# Fitting an antibody Fv to a Gp49-like protein

The surface this antibody covers, on a phage-derived Gp49-like protein from Streptosporangiaceae, is a stretch of strands and their neighbouring loops. It mixes exposed hydrophobic side chains with acidic groups and several arginines.

Target sequence: MSCIAPHVAPLQATHERLTWLKPRDDDRYRLVGWTCDCRAVVYELRSSGGAFFVHRIVQGRPRTIPETGRTRAAEAHKLWLAILLGQAR

Starting Fv: VH: EVQLVESGAEVKKPGSSVKVSCKASGGIFSSLSVSWVRQAPGQGLEWMGRINSIYDTTRYAQKFQGRVTITADESTSTAYMELSSLRSEDTAVYYCARSLSPGSLGGLHYWGQGTTVTVSS VL: QSALTQPASVSGSLGQSVTISCTGTSSDVDFDDGVSWYQQHPGKAPNLMIYDTLRLSGVSNRFSGSKSGNTASLTISGLQAEDEADYYCSSDTTSNRAVFGGGTKLTVL

Predicted starting complex, target first:
């Protein structure tokens, strides 16, 4: 049975290293994209107040939920694809 | 694939409590994000509450505040919903469900088979 | 009464299209945070069809979701007999609680 969300591809040797920040406390957000929660690390593309960002959710203990910088939709979707393809992490 | 299996049917008297379990299998069980939704015979779906073990949060529908308790045990991948002070109108099928992603509040994709709770004297 | 309003029933003939509406009736329901659509056949658990406007994997492309303002719509084209079911919309409130609409019974003629 296949997962309903993608798995991130293996990390490429030449990948871009992303800057991961302390998560902000947002009251509300829309889930724009997500990766399968069958993996220990889940990525979520979120939007809040017109800004787009990614959460990296480490499901185990200890948990960490860092986020990327807030950008507009176009930049965020390029970043999202890069994460899925293993081009950025 | 994630599967949710609920505990068996219950027959209860008014004034008592019921505790329904929901065990997740077929995936990573280090976290639980489980919502509870009920459906009375011939009626619509009614959201009762949610626990999200990733964020250590619990939310209850205002209608059930004070009567419902939702908990999770990550070591057994099991969530629980306990409803107290039962009345005949609490007769319903009780579903557990998981969202598409641990951070999501909605988008309930994985559903248990439902637990029938009958409240009668 | 739910904070989300759906028609009690809709009907359509085989091969035609129907649209089921879902309207927020309270200021604390805001479809900008997404709306979900569920299909439920008798005796079965609900099945998530649409998250916001995204059709889930394995859901026929005859199903589509849209939203405008405080109204969301589920459109089913090319109606088939198996589409006869109950349909529910759901959204989150500003207090991070979910709510379901009252449900719509779709009859395929």
């Amino acid at each position: 049975m296949s997962c309903i969300a993608p798995h991130v591809a293996p990390l490429q040797a030449t990948h871009e290293r992303l800057t991961w920040l302390k998560p902000r406390d947002d009251d509300r957000y829309r889930l724009v994209g997500w990766t399968c929660d069958c993996r220990a690390v889940v990525y979520e593309l979120r939007s809040s107040g017109g800004a787009f960002f990614v959460h990296r959710i480490v499901q185990g203990r200890p948990r960490t939920i860092p986020e990327t910088g807030r950008t507009r939709a176009a930049e965020a979707h390029k970043l999202w694809l890069a994460i899925l393809l293993g081009q950025a992490r | 694939e994630v599967q949710l299996v609920e505990s068996g049917a219950e027959v209860k008297k008014p004034g008592s409590s019921v505790k329904v379990s929901c065990k997740a299998s077929g995936g990573i069980f280090s976290s639980l994000s489980v919502s509870w939704v009920r459906q009375a015979p011939g009626q619509g779906l009614e959201w009762m509450g949610r626990i999200n073990s990733i964020y250590d949060t619990t939310r209850y529908a205002q209608k059930f505040q004070g009567r419902v308790t939702i908990t999770a045990d990550e070591s057994t991948s099991t969530a629980y919903m306990e409803l107290s002070s039962l009345r005949s109108e609490d007769t319903a099928v009780y579903y557990c469900a998981r969202s598409l992603s641990p951070g999501s509040l909605g988008g309930l994709h994985y559903w248990g088979q439902g637990t029938t709770v009958t409240v009668s004297s | 009464q739910s904070a989300l309003t759906q028609p009690a029933s809709v009907s359509g003939s085989l091969g035609q299209s129907v649209t089921i509406s879902c309207t927020g009736t309270s200021s604390d329901v805001d479809f900008d945070d997404g709306v979900s659509w569920y299909q439920q056949h008798p005796g079965k658990a609900p099945n998530l069809m649409i998250y916001d406007t995204l059709r889930l994997s394995g859901v026929s492309n005859r199903f589509s979701g849209s939203k405008s303002g405080n109204t969301a719509s589920l459109t089913i084209s090319g109606l088939q007999a198996e589409d006869e079911a109950d349909y529910y919309c759901s959204s989150d409130t500003t207090s991070n609680r979910a709510v379901f609409g009252g449900g719509t019974k779709l009859t395929v003629l």

All structures and outcomes here come from computational predictions of the interface, and none is measured. Numbering is sequential along each chain. Binder residues are labelled heavy or light, and unlabelled residues belong to the target.

At the start, CDR-H3 lies over target W34 and E44, CDR-H1 and CDR-H2 reach Q59 and R63, and the light chain meets R28, R30 and L31. Each trial adds mutations to the template, meaning the best design so far.

## Trial 1

The mutations are light D30W, D33G, T53D and S57P. Both original aspartates form salt bridges with target R28, while the threonine and serine have no lasting contact.

On a quick pass, the set seems to help predicted binding, and it becomes the template. Light W30 lies against target R28 and Y29, light P57 reaches I4, and light G33 and D53 graze R30. The added packing plausibly outweighs the lost salt bridges, which are often worth little in water, but no single mutation can take the credit.

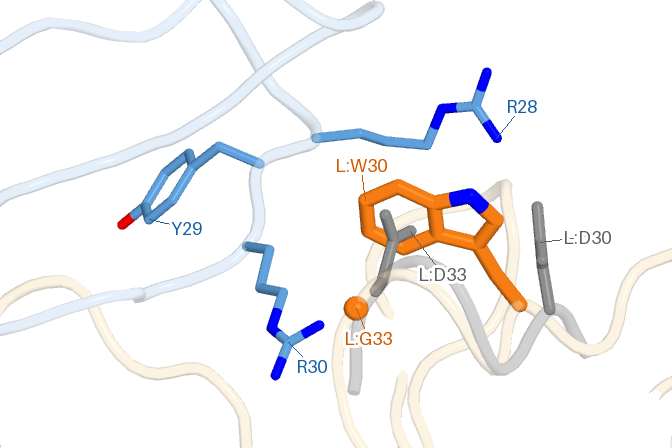
Light D30W and D33G beside target R28, Y29 and R30, with old side chains gray, new ones orange and target residues blue. These views use one predicted model apiece and draw its polar contacts as dashes; only those that persist from model to model count as bonds in the text.

## Trial 2

Heavy L100P, G103S and S104N come with light P57S. In the template, the leucine touches target I4 and W34, the glycine backbone hydrogen-bonds to Y29 and E44, the serine meets L31 and the proline meets I4.

The variant is predicted to be a worse binder than the template. Heavy P100 keeps both of the leucine's partners, but heavy S103 bonds only to target E44, and the other two positions lose contact. These losses probably outweigh new packing by heavy P102 and L105.

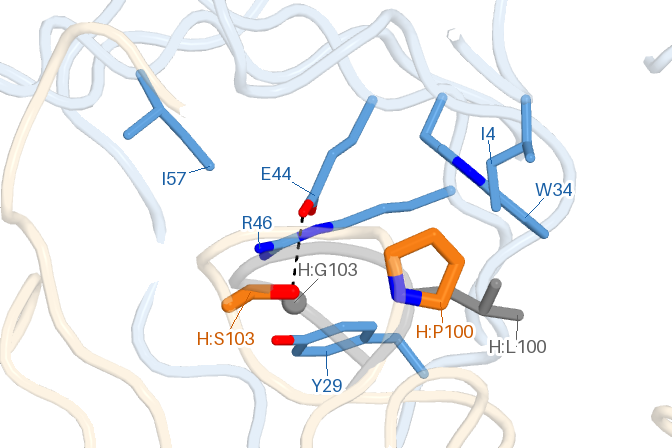
Heavy G103S and L100P with target I4, Y29, W34 and E44.

## Trial 3

This trial combines heavy L100F, S101Y and S104N with light T94N. The three heavy residues together cover target I4, L31 and W34, with heavy S101 also hydrogen-bonding to E44. Light T94 rests against target R28.

With these mutations, binding is expected to weaken sharply. The Fv cannot be placed reliably, so its new contacts are unknown. One guess is that two adjacent aromatic rings overfill the space beneath CDR-H3.

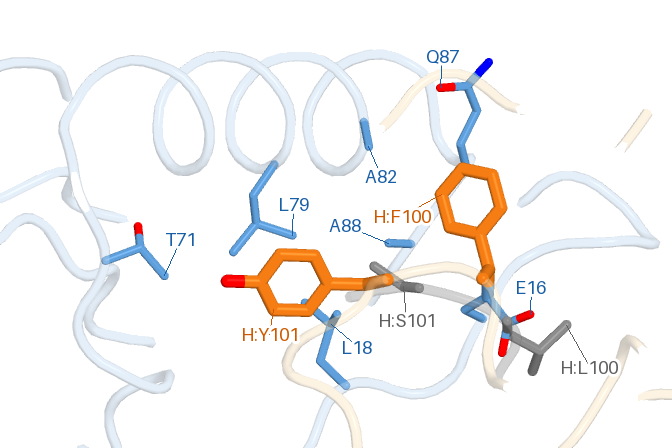
Heavy S101Y and L100F, with the old binder overlaid on the new pose and target E16, L18 and L79 among the residues drawn.

## Trial 4

Heavy S31R and L100P accompany light W30D and N96D. The serine hydrogen-bonds to target Q59, the leucine covers I4 and W34, the tryptophan lies on R28 and Y29, and the asparagine brushes R28.

At first look, this seems to hurt predicted binding badly, and no trustworthy pose emerges. Replacing a small hydrogen-bonding residue while removing an aromatic contact may be costly, though the cause cannot be isolated.

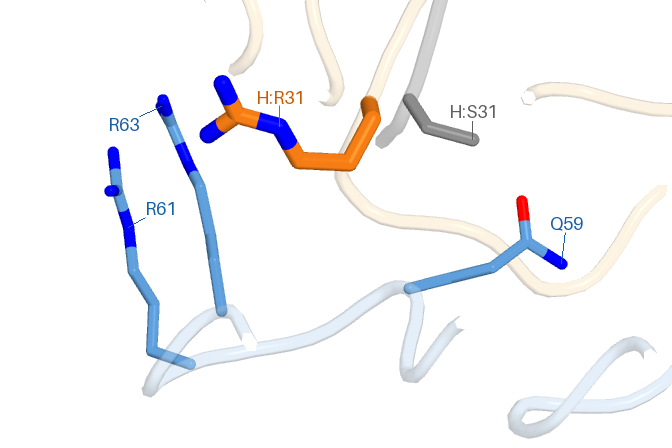
Heavy S31R with target Q59, R61 and R63.

## Trial 5

Here the mutations are heavy R59H and G103W, plus light L54W. The arginine has no steady partner, the glycine backbone bonds to target Y29 and E44, and the leucine touches W34.

The variant is modelled as a far worse binder than the template, with an uncertain placement. Glycine lets a backbone approach closely and turn tightly, so a tryptophan at heavy 103 could plausibly unseat the loop.

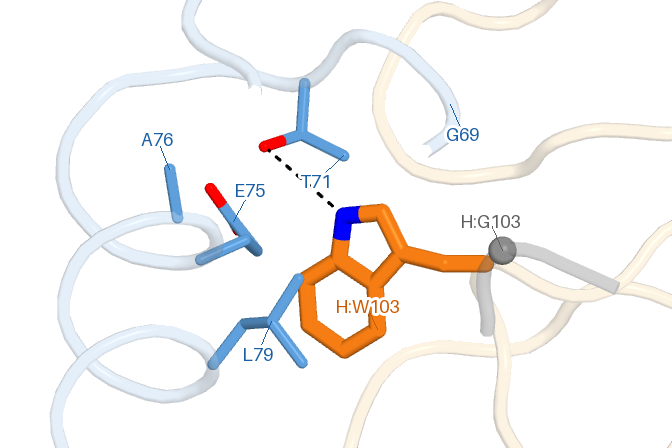
Heavy G103W, with the old binder overlaid on the new pose, near target T71, E75 and L79.

## Trial 6

Heavy R59Q and L100Y are paired with light Y51F. The arginine makes no regular contact, the leucine sits against target I4 and W34, and the framework tyrosine covers L31 and W34.

If these go in, computed binding weakens greatly. Heavy Q59 stays off the target and heavy Y100 adds a contact with L31, but light F51 only skims L31 and leaves W34. Looser packing at light 51 may be responsible, as may the extra bulk at heavy 100.

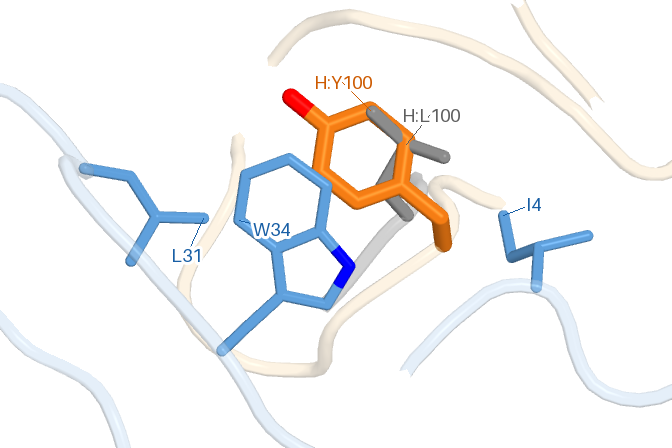
Heavy L100Y with target I4, L31 and W34.

## Trial 7

The set is heavy S31K and H109D with light W30V and N96F. Beforehand, the serine bonds to target Q59, the histidine touches I4, the tryptophan covers R28 and Y29, and the asparagine grazes R28.

A quick pass suggests that this hurts predicted binding. Heavy K31 shifts to target D37, heavy D109 leaves I4, and light V30 retains only R28. Light F96 meets target D27 and light D32 gains a salt bridge to R28, apparently without making up the difference. Aspartate is a poor chemical match for an isoleucine surface.

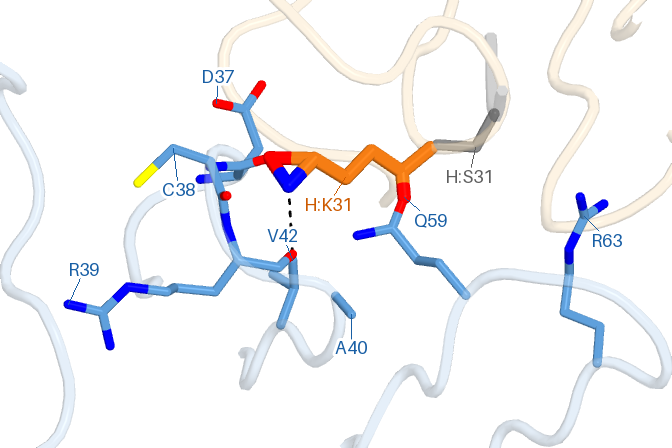
Heavy S31K with target D37, Q59, R63 and their neighbours.

## Trial 8

Heavy S31R and S53E join light G33I and P57F. The two serines hydrogen-bond to target Q59 and R63 respectively, the second through its backbone. The glycine just reaches R30, and the proline rests on I4.

This variant is predicted to bind less well than the template. Heavy E53 keeps the backbone bond and light I33 meets target R28 and Y29, but light W30 loses Y29 and light F57 loses I4. Heavy R31 gives up its hydrogen bond and sits beside target R63, where like charges probably repel.

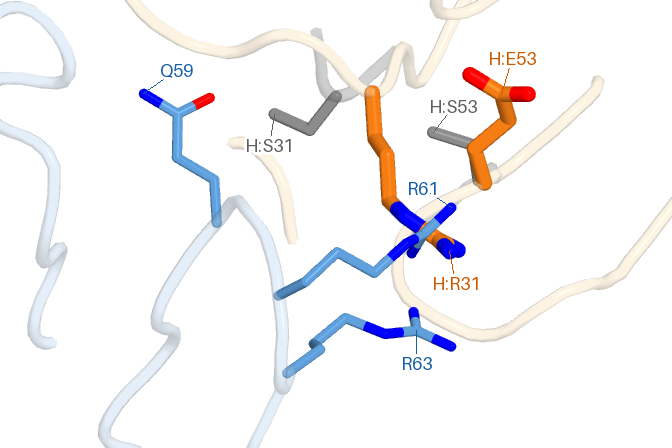
Heavy S31R and S53E with target Q59, R61 and R63.

## Trial 9

The mutations are heavy S33T, G107L and H109F. Of the original residues, only the histidine has a steady contact, with target I4.

With these introduced, binding is expected to improve, and the variant becomes the template. Heavy L107 now covers target L31 and W34, heavy F109 lies against I4, and heavy P102 picks up V42. Heavy T33 has no partner. The likely gain is burial of the target's exposed hydrophobic patch, although the individual contributions are not separated.

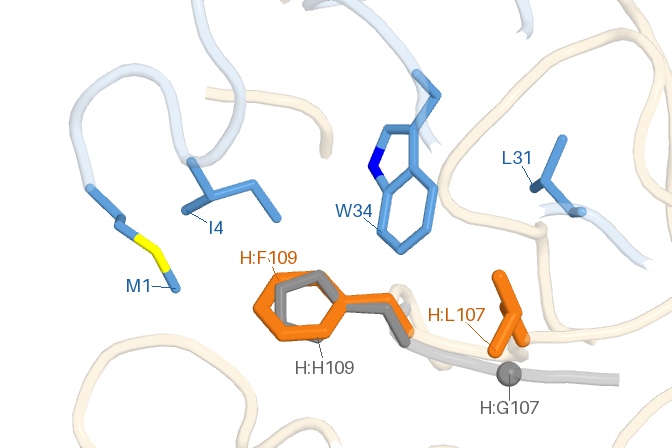
Heavy H109F and G107L with target M1, I4, L31 and W34.

## Trial 10

Heavy G103N and Y110L come with light T94E. The glycine supplies backbone bonds to target Y29 and E44, the tyrosine brushes I4, and the threonine touches R28.

On first inspection, predicted binding suffers heavily, and the pose is too uncertain to read. This is the third replacement of heavy G103 in a losing variant, which suggests little tolerance for a side chain there, though each came with other mutations.

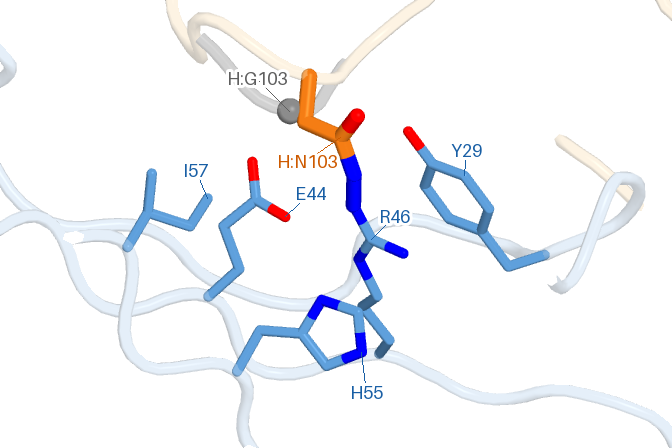
Heavy G103N with target Y29, E44, R46, H55 and I57.

## Trial 11

This trial makes heavy Y55D, S104G and F109D. The tyrosine hydrogen-bonds to target R46 and leans on I65, the serine skims Y29, L31 and E44, and the phenylalanine covers I4.

The result is a far worse predicted binder than the template, with no dependable placement. Exchanging two interface rings for short carboxylates probably removes packing and adds charges that are costly to bury.

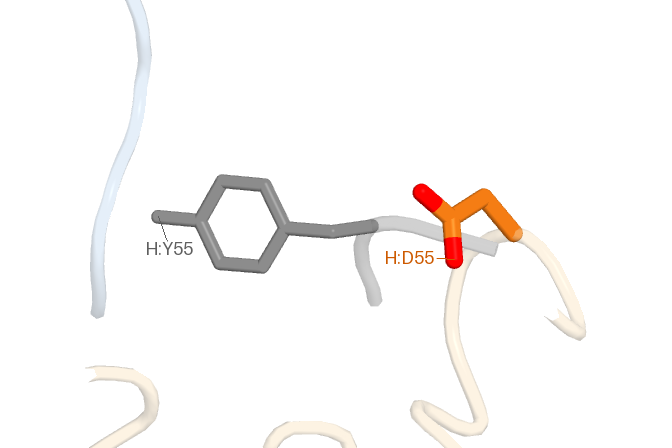
Heavy Y55D, with the old binder overlaid on the new pose and no target residue near enough to draw.

## Trial 12

Heavy P102G and F109N are combined with light P57S and N96G. The heavy proline touches target V42 and I57, the phenylalanine and light proline share I4, and the asparagine grazes D27.

If these are introduced, modelled binding falls steeply. Light S57 still touches target I4, but heavy G102 and N109 make only glancing contacts and light G96 has no steady one. Heavy S31 and G103 lose their bonds to target Q59 and E44, and heavy S101 leaves W34. A more flexible CDR-H3 may be slipping, and a new salt bridge from heavy R59 to target D27 does not rescue it.

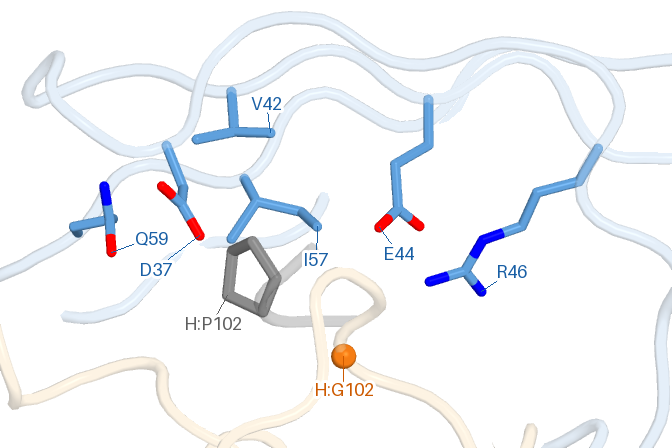
Heavy P102G with target V42, E44, I57 and their neighbours.

## Trial 13

The mutations are heavy S30R, S104G and F109D. The first serine lightly touches target R63, the second skims Y29, L31 and E44, and the phenylalanine sits on I4.

A quick pass points to a large loss of predicted binding, with no reliable pose. Heavy S104G and F109D also appear in trial 11, so suspicion falls on that pair. The aspartate seems the likelier cause because it replaces the firmer contact.

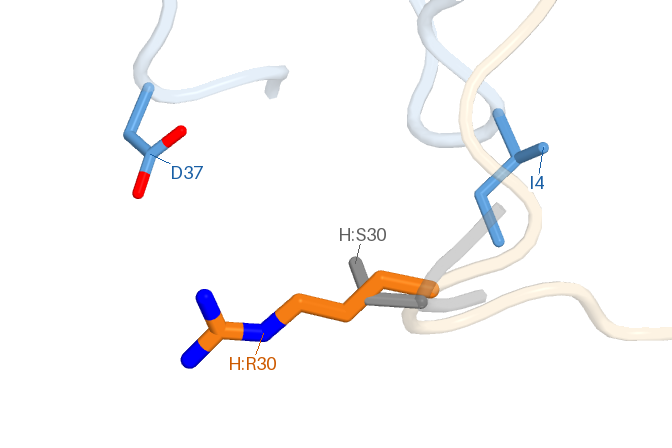
Heavy S30R, with the old binder overlaid on the new pose, near target I4 and D37.

## Trial 14

Heavy S30Y and L100Y accompany light Y51W. The serine grazes target R63, the leucine covers I4 and W34, and the light tyrosine touches L31 and bonds to its backbone.

The variant is computed to be a worse binder than the template. Yet heavy Y30 spreads over target C38, R39, A40 and Q59, heavy Y100 bonds to the I4 backbone, and light W51 keeps the L31 bond while shifting its packing to W34. Heavy I28 does lose target C38, but the contacts do not really explain the result.

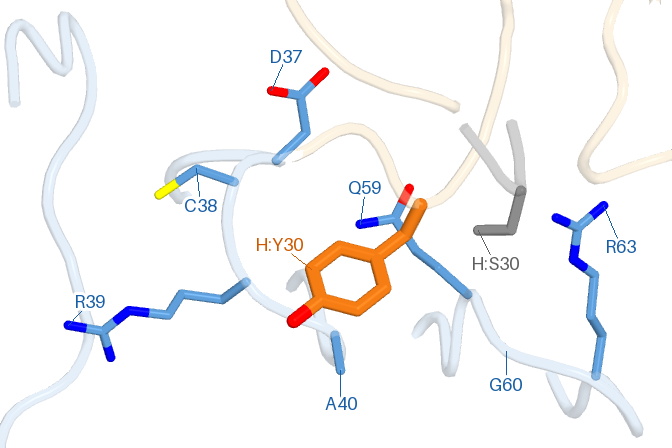
Heavy S30Y with target C38, R39, A40, Q59 and R63.

## Trial 15

Here heavy S31T and Y110F join light D52E and N96D. The serine bonds to target Q59 and the aspartate pairs with R30, while the tyrosine and asparagine only brush I4 and D27.

With these mutations, binding is predicted to weaken greatly. Light E52 keeps the salt bridge, heavy F110 grazes target M1, light D96 loses contact, and heavy T31 no longer bonds to Q59. That lost bond and a new negative charge near target D27 may contribute, though the drop is large for such modest changes.

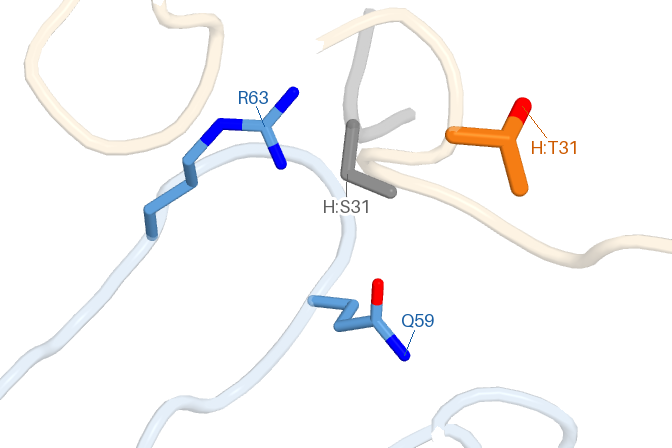
Heavy S31T with target Q59 and R63.

## Trial 16

The mutations are heavy S99G, L100P and G106S, all in CDR-H3. Only the leucine has steady contacts, with target I4 and W34.

At first look, the set seems to help predicted binding, and it becomes the template. Heavy P100 keeps only target W34, and heavy G99 and S106 have no partners. Heavy I54 gains target Q59, while heavy P102 loses V42 and light L54 loses W34. These contacts do not explain the gain, which may come from a better loop shape. The same proline appears in the losing trials 2 and 4, so the accompanying mutations evidently matter.

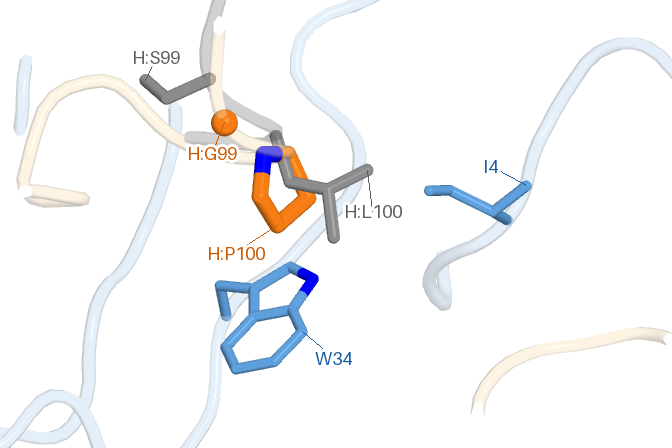
Heavy L100P and S99G with target I4 and W34.

## The best design and what this target wants

The best design carries the mutations of trials 1, 9 and 16: light D30W, D33G, T53D and S57P, and heavy S33T, S99G, L100P, G106S, G107L and H109F. It is predicted to bind far better than the starting Fv, and its interface is modelled with confidence.

Final Fv: VH: EVQLVESGAEVKKPGSSVKVSCKASGGIFSSLTVSWVRQAPGQGLEWMGRINSIYDTTRYAQKFQGRVTITADESTSTAYMELSSLRSEDTAVYYCARGPSPGSLSLLFYWGQGTTVTVSS VL: QSALTQPASVSGSLGQSVTISCTGTSSDVWFDGGVSWYQQHPGKAPNLMIYDDLRLPGVSNRFSGSKSGNTASLTISGLQAEDEADYYCSSDTTSNRAVFGGGTKLTVL

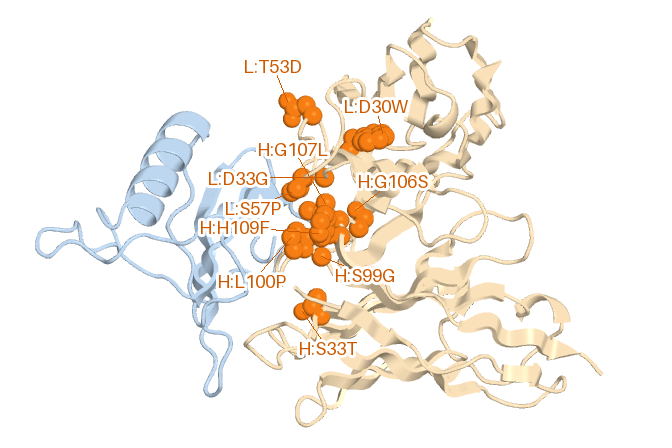
The whole final complex, with the target pale blue, the binder pale orange and side chains that differ from the start as orange spheres.

The predictions favor nonpolar cover for target I4, L31 and W34. Heavy F109 and light P57 lie on the isoleucine, heavy P100 and L107 on the tryptophan, and light Y51 spans the leucine and tryptophan. Light W30 has no steady contact in the final model, so its role is less certain.

They also favor a compact CDR-H3 tip, with heavy S101 bonding to target E44, heavy P102 against I57, and the heavy G103 backbone bonding to Y29 and E44. Around it, they retain a small hydroxyl at heavy 31 for target Q59 and a tyrosine at heavy 55 for R46, H55 and I65. Salt bridges persist from heavy R98 to target D37, heavy E74 to target R61 and R63, and light D52 to target R30, though no trial isolates their value.

The predictions disfavor variants with a side chain at heavy 103, aspartate or asparagine at heavy 109, an aromatic ring at heavy 100, or a replacement for heavy S31 or light Y51. Since the mutations all come in groups, these are recurring patterns, and no single substitution is proven responsible.